Engineer: The target is a Cyanovirin-N domain-containing protein from leotiomyceta: MYASKIVASLGLFLGLATATVNVGKDSAGDTVAWIGGESECTNVFIAGNGANPCGINFTLNNGVTFQLVGCGGAGLSLDNGDGSFNSNCQFGEQNLQCGIQQQWSCF

The starting nanobody, numbered sequentially along its chain, is: DVQLVESGGGLVQAGGSLRLSCAASGFTGRIVYMYWGRQAPGKGREWVSGIYWDSGDTYYASSVKGRFTISRDNAKNTLYLQMNNLKPEDTALYYCATVLPTSSGSPILRKYWGQGTQVTVSS

Predicted complex (target, then binder):
Amino acid sequence: MYASKIVASLGLFLGLATATVNVGKDSAGDTVAWIGGESECTNVFIAGNGANPCGINFTLNNGVTFQLVGCGGAGLSLDNGDGSFNSNCQFGEQNLQCGIQQQWSCF
Amino acid sequence: DVQLVESGGGLVQAGGSLRLSCAASGFTGRIVYMYWGRQAPGKGREWVSGIYWDSGDTYYASSVKGRFTISRDNAKNTLYLQMNNLKPEDTALYYCATVLPTSSGSPILRKYWGQGTQVTVSS
């Protein structure tokens, strides 16, 4: 959380946006993720259709690794790749381009 | 360059069987996951079945469960789909897809897909 937000802030010269992690489904029903503010068409794979996406390390295009926690529970959260807490995720479905349906935003 | 080449499609009567193959080549790193999708004329893409490459764990769309069997040969980097008891509604372009690292050693996983093989099931 704290280190990730600092890194996101340092990645912007004008400096105030904290990168979000968006999570959703692609047209095959696979669970995918992408960086908030970037095109959802550059999404990365987390888990295949029908598979549990939680507990799987995935690495976004900025090289940062996360995992999802709380699949099937009361709410989804995002852990850093080492398993430490990063952020909570907010549910919100939105149909986007490239066959992507966003389902969660983690910030 | 990643290449996926599907084969085994054709014309078959309802109740018949076909076996599709998808040969993967031109990549570095290990396959993580592969799947079959299909697209009928005038319809959107439909996921059919997927398999995790190392574990062999399989998943099926409800419309094909019990009739289709996905499998793979790790040594040949080849995905298969055995299709039994085919129905006219199974008529579609069948394509395979693979999930691979973007480069050798990369933790970033992306999809690549083939051009497909036509399956036509007549009454």
């Amino acid at each position: 959380m704290y280190a990730s937000k600092i890194v996101a802030s340092l990645g912007l010269f004008l400096g105030l946006a904290t990168a979000t992690v968006n999570v959703g489904k692609d047209s095959a029903g696979d669970t995918v993720a992408w960086i908030g503010g970037e095109s959802e068409c550059t999404n990365v794979f987390i888990a295949g259709n029908g598979a549990n996406p939680c507990g799987i390390n995935f690495t976004l295009n900025n090289g940062v690794t996360f995992q999802l926690v709380g699949c099937g529970g009361a709410g989804l959260s995002l852990d850093n790749g080492d398993g430490s807490f990063n952020s909570n995720c907010q549910f919100g479905e939105q149909n986007l381009q490239c066959g992507i349906q966003q389902q969660w935003s983690c910030f | 360059d990643v290449q996926l080449v599907e084969s085994g499609g054709g014309l078959v009567q309802a109740g018949g069987s076909l076996r599709l193959s998808c040969a993967a080549s031109g990549f570095t790193g290990r396959i993580v996951y592969m799947y079959w999708g299909r697209q009928a004329p005038g319809k959107g893409r439909e996921w059919v079945s997927g398999i995790y490459w190392d574990s062999g764990d399989t998943y099926y769309a409800s419309s094909v469960k019990g009739r289709f069997t996905i499998s793979r040969d790790n040594a040949k980097n080849t995905l298969y789909l055995q299709m039994n008891n085919l129905k006219p509604e199974d008529t579609a372009l069948y394509y395979c897809a693979t999930v691979l690292p973007t480069s050798s050693g990369s933790p970033i996983l992306r999809k690549y897909w083939g051009q497909g093989t036509q399956v036509t099931v007549s009454s």

Analyst: All structures and binding changes here are computed predictions, not laboratory measurements.

Engineer: What does R110K, in the binder's CDR3, do to binding?

Analyst: It strengthens predicted binding, and this candidate becomes the current lead. Arg110 hydrogen-bonds to the target's Asn61. Lysine keeps that bond and also rests against the target's Asn43, so its slimmer tip may fit this polar patch better.

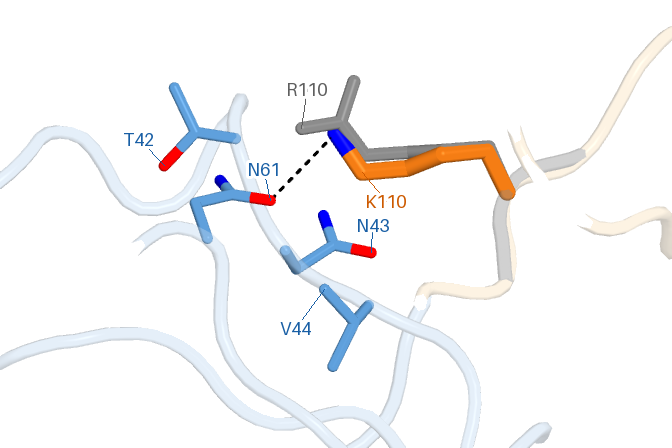
R110K, with the old side chain gray, the new one orange, and target residues Thr42, Asn43, Val44 and Asn61 blue. Throughout, dashed lines are the polar contacts of just the one model drawn; the text goes by what most predictions agree on, which may be fewer bonds.

Engineer: Would you expect Y33M, in CDR1, to help this binder engage the target?

Analyst: No, it should greatly hinder engagement. Both side chains lie against the target's Phe45 and Gly48, so the contacts alone don't explain the loss. Flexible methionine may replace a flat ring poorly.

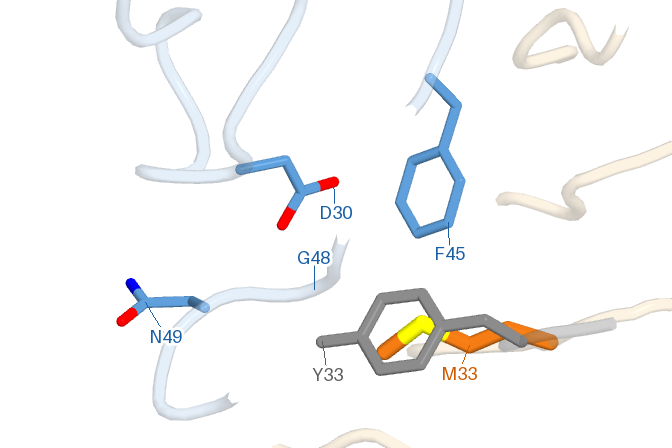
Y33M beside target residues Phe45 and Gly48.

Engineer: Is the Y35L variant, edited in CDR1, a stronger binder than the current lead?

Analyst: Yes, it is predicted to be stronger, so the current lead now carries Y35L and R110K. Leucine touches the target's Ala28 as tyrosine does. The binder's Lys111 stops packing against the target's Asp30 but keeps their salt bridge. A smaller residue may sit more comfortably here, though the contacts show no clear cause.

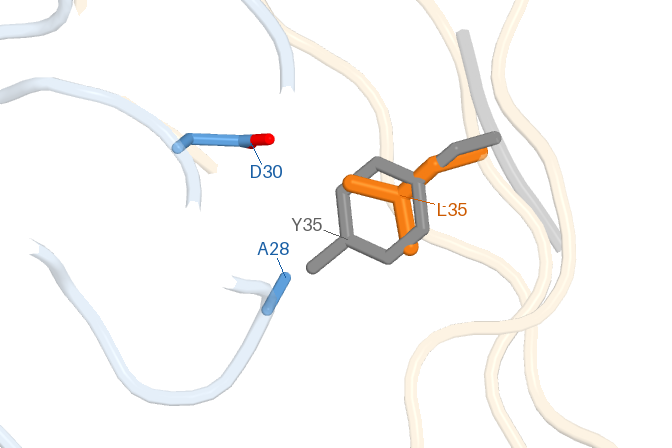
Y35L with target residues Ala28 and Asp30.

Engineer: What does K111R, in CDR3, do to binding?

Analyst: It sharply weakens predicted binding. Lys111 forms salt bridges with the target's Asp26 and Asp30. With arginine, the binder shifts and the side chain hydrogen-bonds to the target's Asn43 instead. The charge is unchanged, which suggests that the acidic pair also selects for shape.

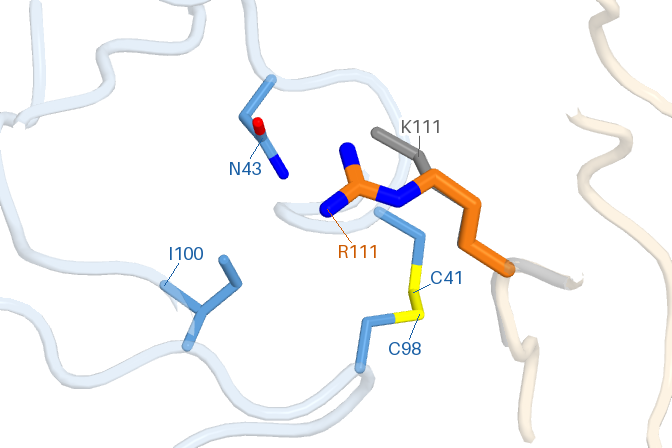
K111R near target residues Cys41 and Asn43, with the old binder laid onto the new pose.

Engineer: Would you expect Y33M to help now that the binder has Leu35?

Analyst: No, it should hinder engagement severely. The ring that covers the target's Phe45 and Gly48 is gone, and this time no reliable binding arrangement emerges.

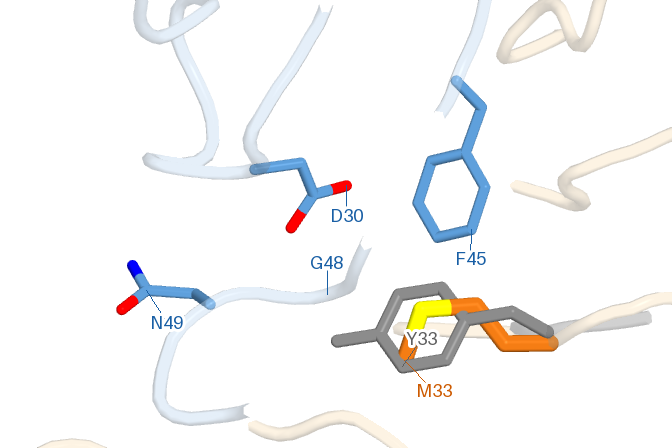
Y33M laid onto the earlier pose, near target residues Phe45 and Gly48.

Engineer: Is the Y33F variant a stronger binder than the current lead?

Analyst: No, it is predicted to be far weaker, and its placement is uncertain. Phenylalanine retains a ring for the target's Phe45 and Gly48, so the hydroxyl appears to matter too, although Tyr33's contacts don't reveal why.

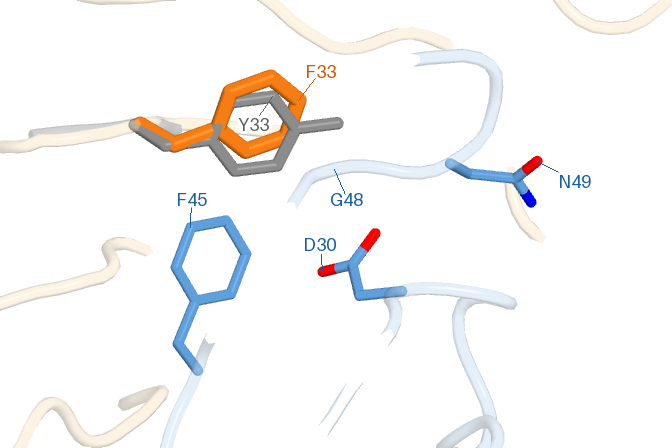
Y33F laid onto the earlier pose, near target residues Asp30, Phe45 and Gly48.

Engineer: What does K110M do to binding?

Analyst: It greatly weakens modelled binding. In the current lead, Lys110 hydrogen-bonds to the target's Asn61 and the backbone of its Thr42. Methionine has similar reach but cannot donate those bonds, which may be why the binder finds no convincing position.

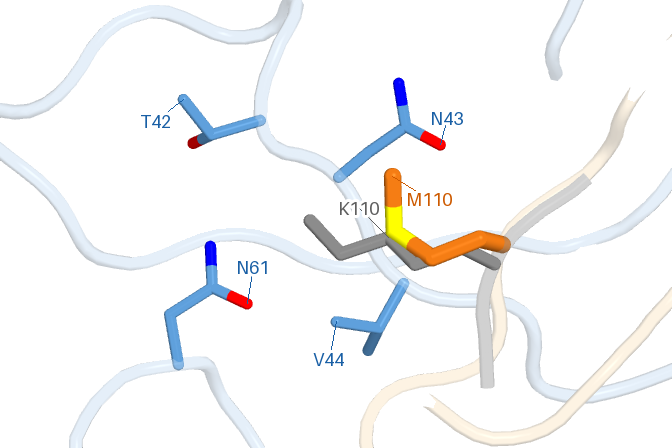
K110M overlaid on the earlier pose, with target residues Thr42 and Asn61.

Engineer: Would you expect Y52D, in CDR2, to help engagement?

Analyst: No, it should be a major hindrance. Tyr52 hydrogen-bonds to the backbone of the target's Gly48 and leans on its Ala51. Short, negative aspartate probably does neither job, though the complex is too uncertain to show new contacts.

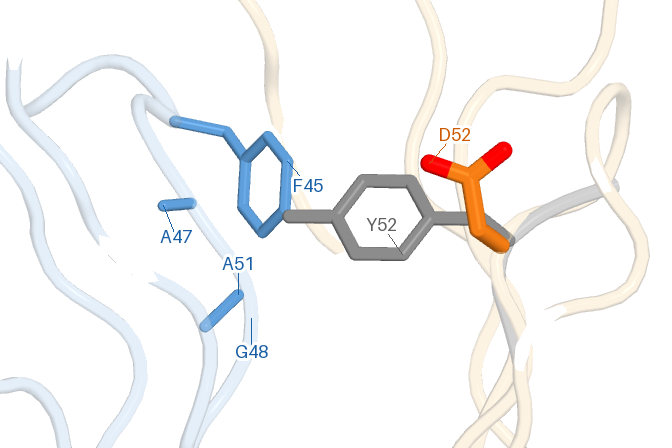
Y52D overlaid on the earlier pose, with target residues Gly48 and Ala51.

Engineer: Is the Y52F variant a stronger binder than the current lead?

Analyst: No, it is expected to be much weaker, with no dependable pose. The ring remains, but the hydroxyl is missing, which points to the bond with the target's Gly48 backbone as an important anchor.

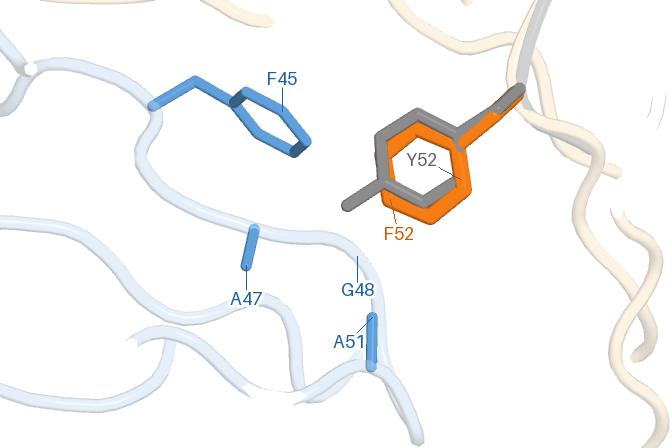
Y52F laid onto the earlier pose, beside target residues Gly48 and Ala51.

Engineer: What does K110G do to binding?

Analyst: Predicted binding falls steeply, and the binder cannot be placed reliably. Glycine has no side chain to reach the target's Thr42 and Asn61, and it may also loosen CDR3.

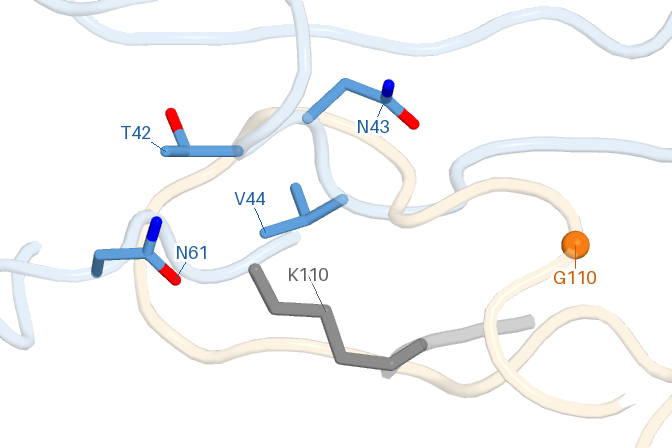
K110G laid onto the earlier pose, beside target residues Thr42 and Asn61.

Engineer: Would you expect I108F, in CDR3, to help the binder engage?

Analyst: No, it should hinder engagement badly. In the current lead, Ile108 nestles against the target's Thr59 and Asn61. This candidate has no trustworthy pose, but a broad ring may be the wrong shape for that spot.

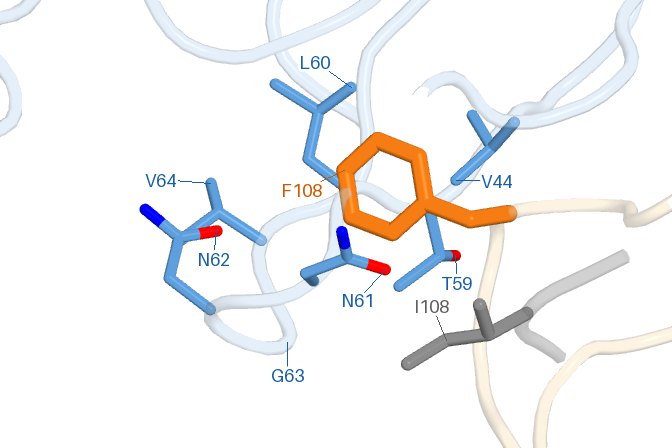
I108F overlaid on the earlier pose, with target residues Thr59, Leu60 and Asn61.

Engineer: Is the K111N variant a stronger binder than the current lead?

Analyst: No, its computed binding is far weaker, and its position is unresolved. Asparagine is short and neutral, so it cannot form lysine's salt bridges to the target's Asp26 and Asp30. Taken with K111R, this suggests that both charge and geometry count.

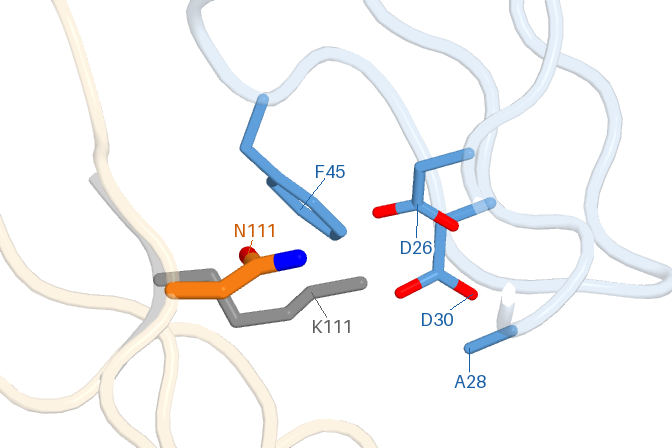
K111N overlaid on the earlier pose, with target residues Asp26 and Asp30.

Engineer: What does L35H do to binding?

Analyst: Nothing notable; predicted binding holds steady, and the current lead keeps Leu35. Both residues touch the target's Ala28, and both are smaller than tyrosine, so size may matter more than polarity here.

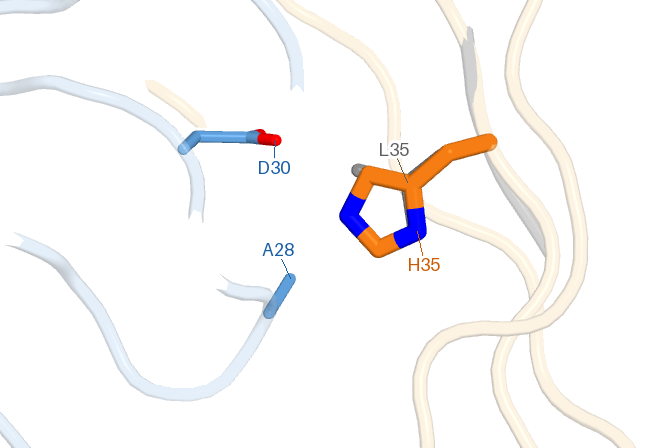
L35H with target residues Ala28 and Asp30.

Engineer: Would you expect Y52H to help engagement?

Analyst: No, it should strongly hinder it, leaving no clear docking arrangement. Histidine can donate a hydrogen bond, but it probably lacks tyrosine's reach to the target's Gly48 backbone while lying against Ala51.

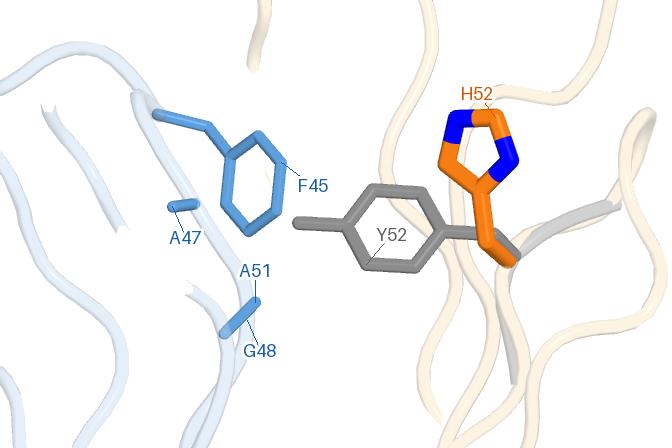
Y52H laid onto the earlier pose, near target residues Gly48 and Ala51.

Engineer: Is the Y59T variant, edited in CDR2, a stronger binder than the current lead?

Analyst: No, the two are predicted to be about equivalent, so Tyr59 stays. Tyrosine lies across the target's Gly50 and Ala51. Threonine keeps the Gly50 contact, loses Ala51 and adds a hydrogen bond to the target's Asn49 backbone, apparently an even trade.

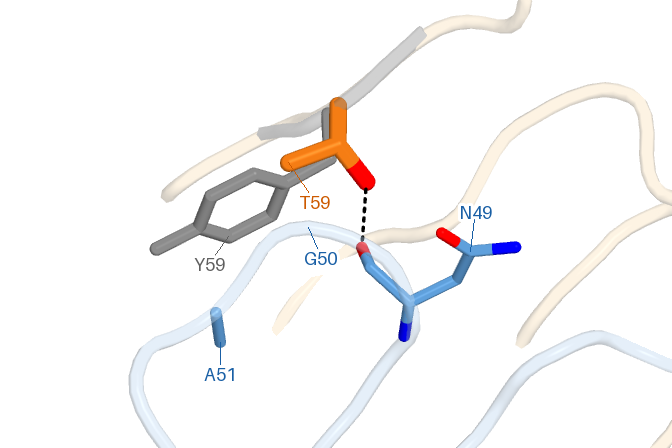
Y59T with target residues Asn49, Gly50 and Ala51.

Engineer: What does I108P do to binding?

Analyst: It weakens modelled binding drastically, with no credible placement. Proline may lose isoleucine's fit against the target's Thr59 and Asn61. It could also distort the neighbouring binder residue Leu109, whose backbone hydrogen-bonds to that of the target's Phe45.

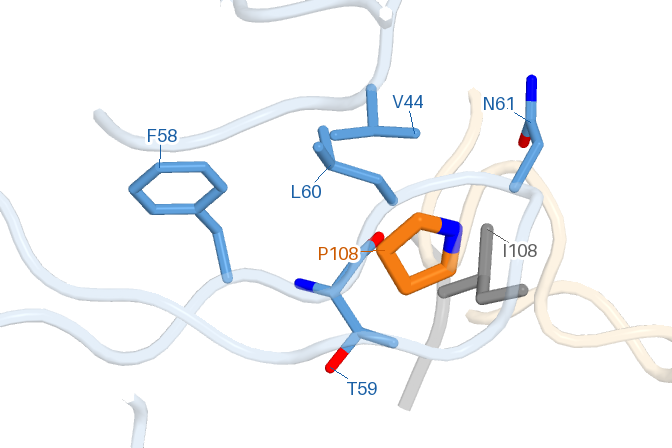
I108P laid onto the earlier pose, near target residues Thr59 and Asn61.

Engineer: Would you expect Y52W to help this binder engage the target?

Analyst: No, it should greatly hinder engagement. The binder shifts, and tryptophan meets the target's Thr42 instead of Gly48 and Ala51. The larger ring presumably cannot reproduce tyrosine's hydrogen-bond geometry.

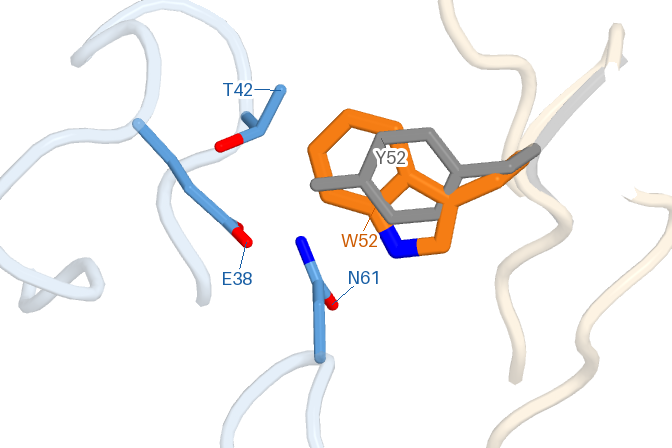
Y52W near target residues Glu38, Thr42 and Asn61, with the old binder laid onto the new pose.

Engineer: Which design is best overall?

Analyst: The one carrying R110K and Y35L, which has a confidently modelled interface and is predicted to bind far better than the start: DVQLVESGGGLVQAGGSLRLSCAASGFTGRIVYMLWGRQAPGKGREWVSGIYWDSGDTYYASSVKGRFTISRDNAKNTLYLQMNNLKPEDTALYYCATVLPTSSGSPILKKYWGQGTQVTVSS

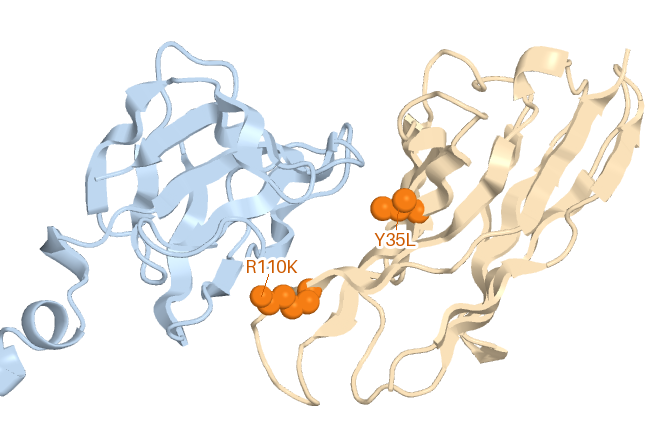
The final complex, with the target pale blue, the binder pale orange, and the Y35L and R110K side chains as orange spheres.

Engineer: What does this target want from a binder?

Analyst: In CDR3, the predictions favor Lys111 for the target's acidic Asp26 and Asp30, Lys110 as a hydrogen-bond donor to its Thr42 and Asn61, and branched, hydrophobic Ile108 against its Thr59 and Asn61. They also favor two binder tyrosines, hydroxyls included: Tyr33 over the target's Phe45 and Gly48, and Tyr52 bonding to the Gly48 backbone.

The binder's Val99 and Leu109 also cover the target's Phe45, Pro107 meets its Thr59, and framework Trp47 meets its Ala28 and Asn49, though no candidate tests these positions.

There is some freedom at binder position 35, where leucine or histidine serves, and at 59, which accepts tyrosine or threonine. Elsewhere, the predictions argue against removing hydrogen-bond donors or positive charge, putting phenylalanine or proline at 108, or assuming that conservative edits such as Y33F, Y52F and K111R are safe.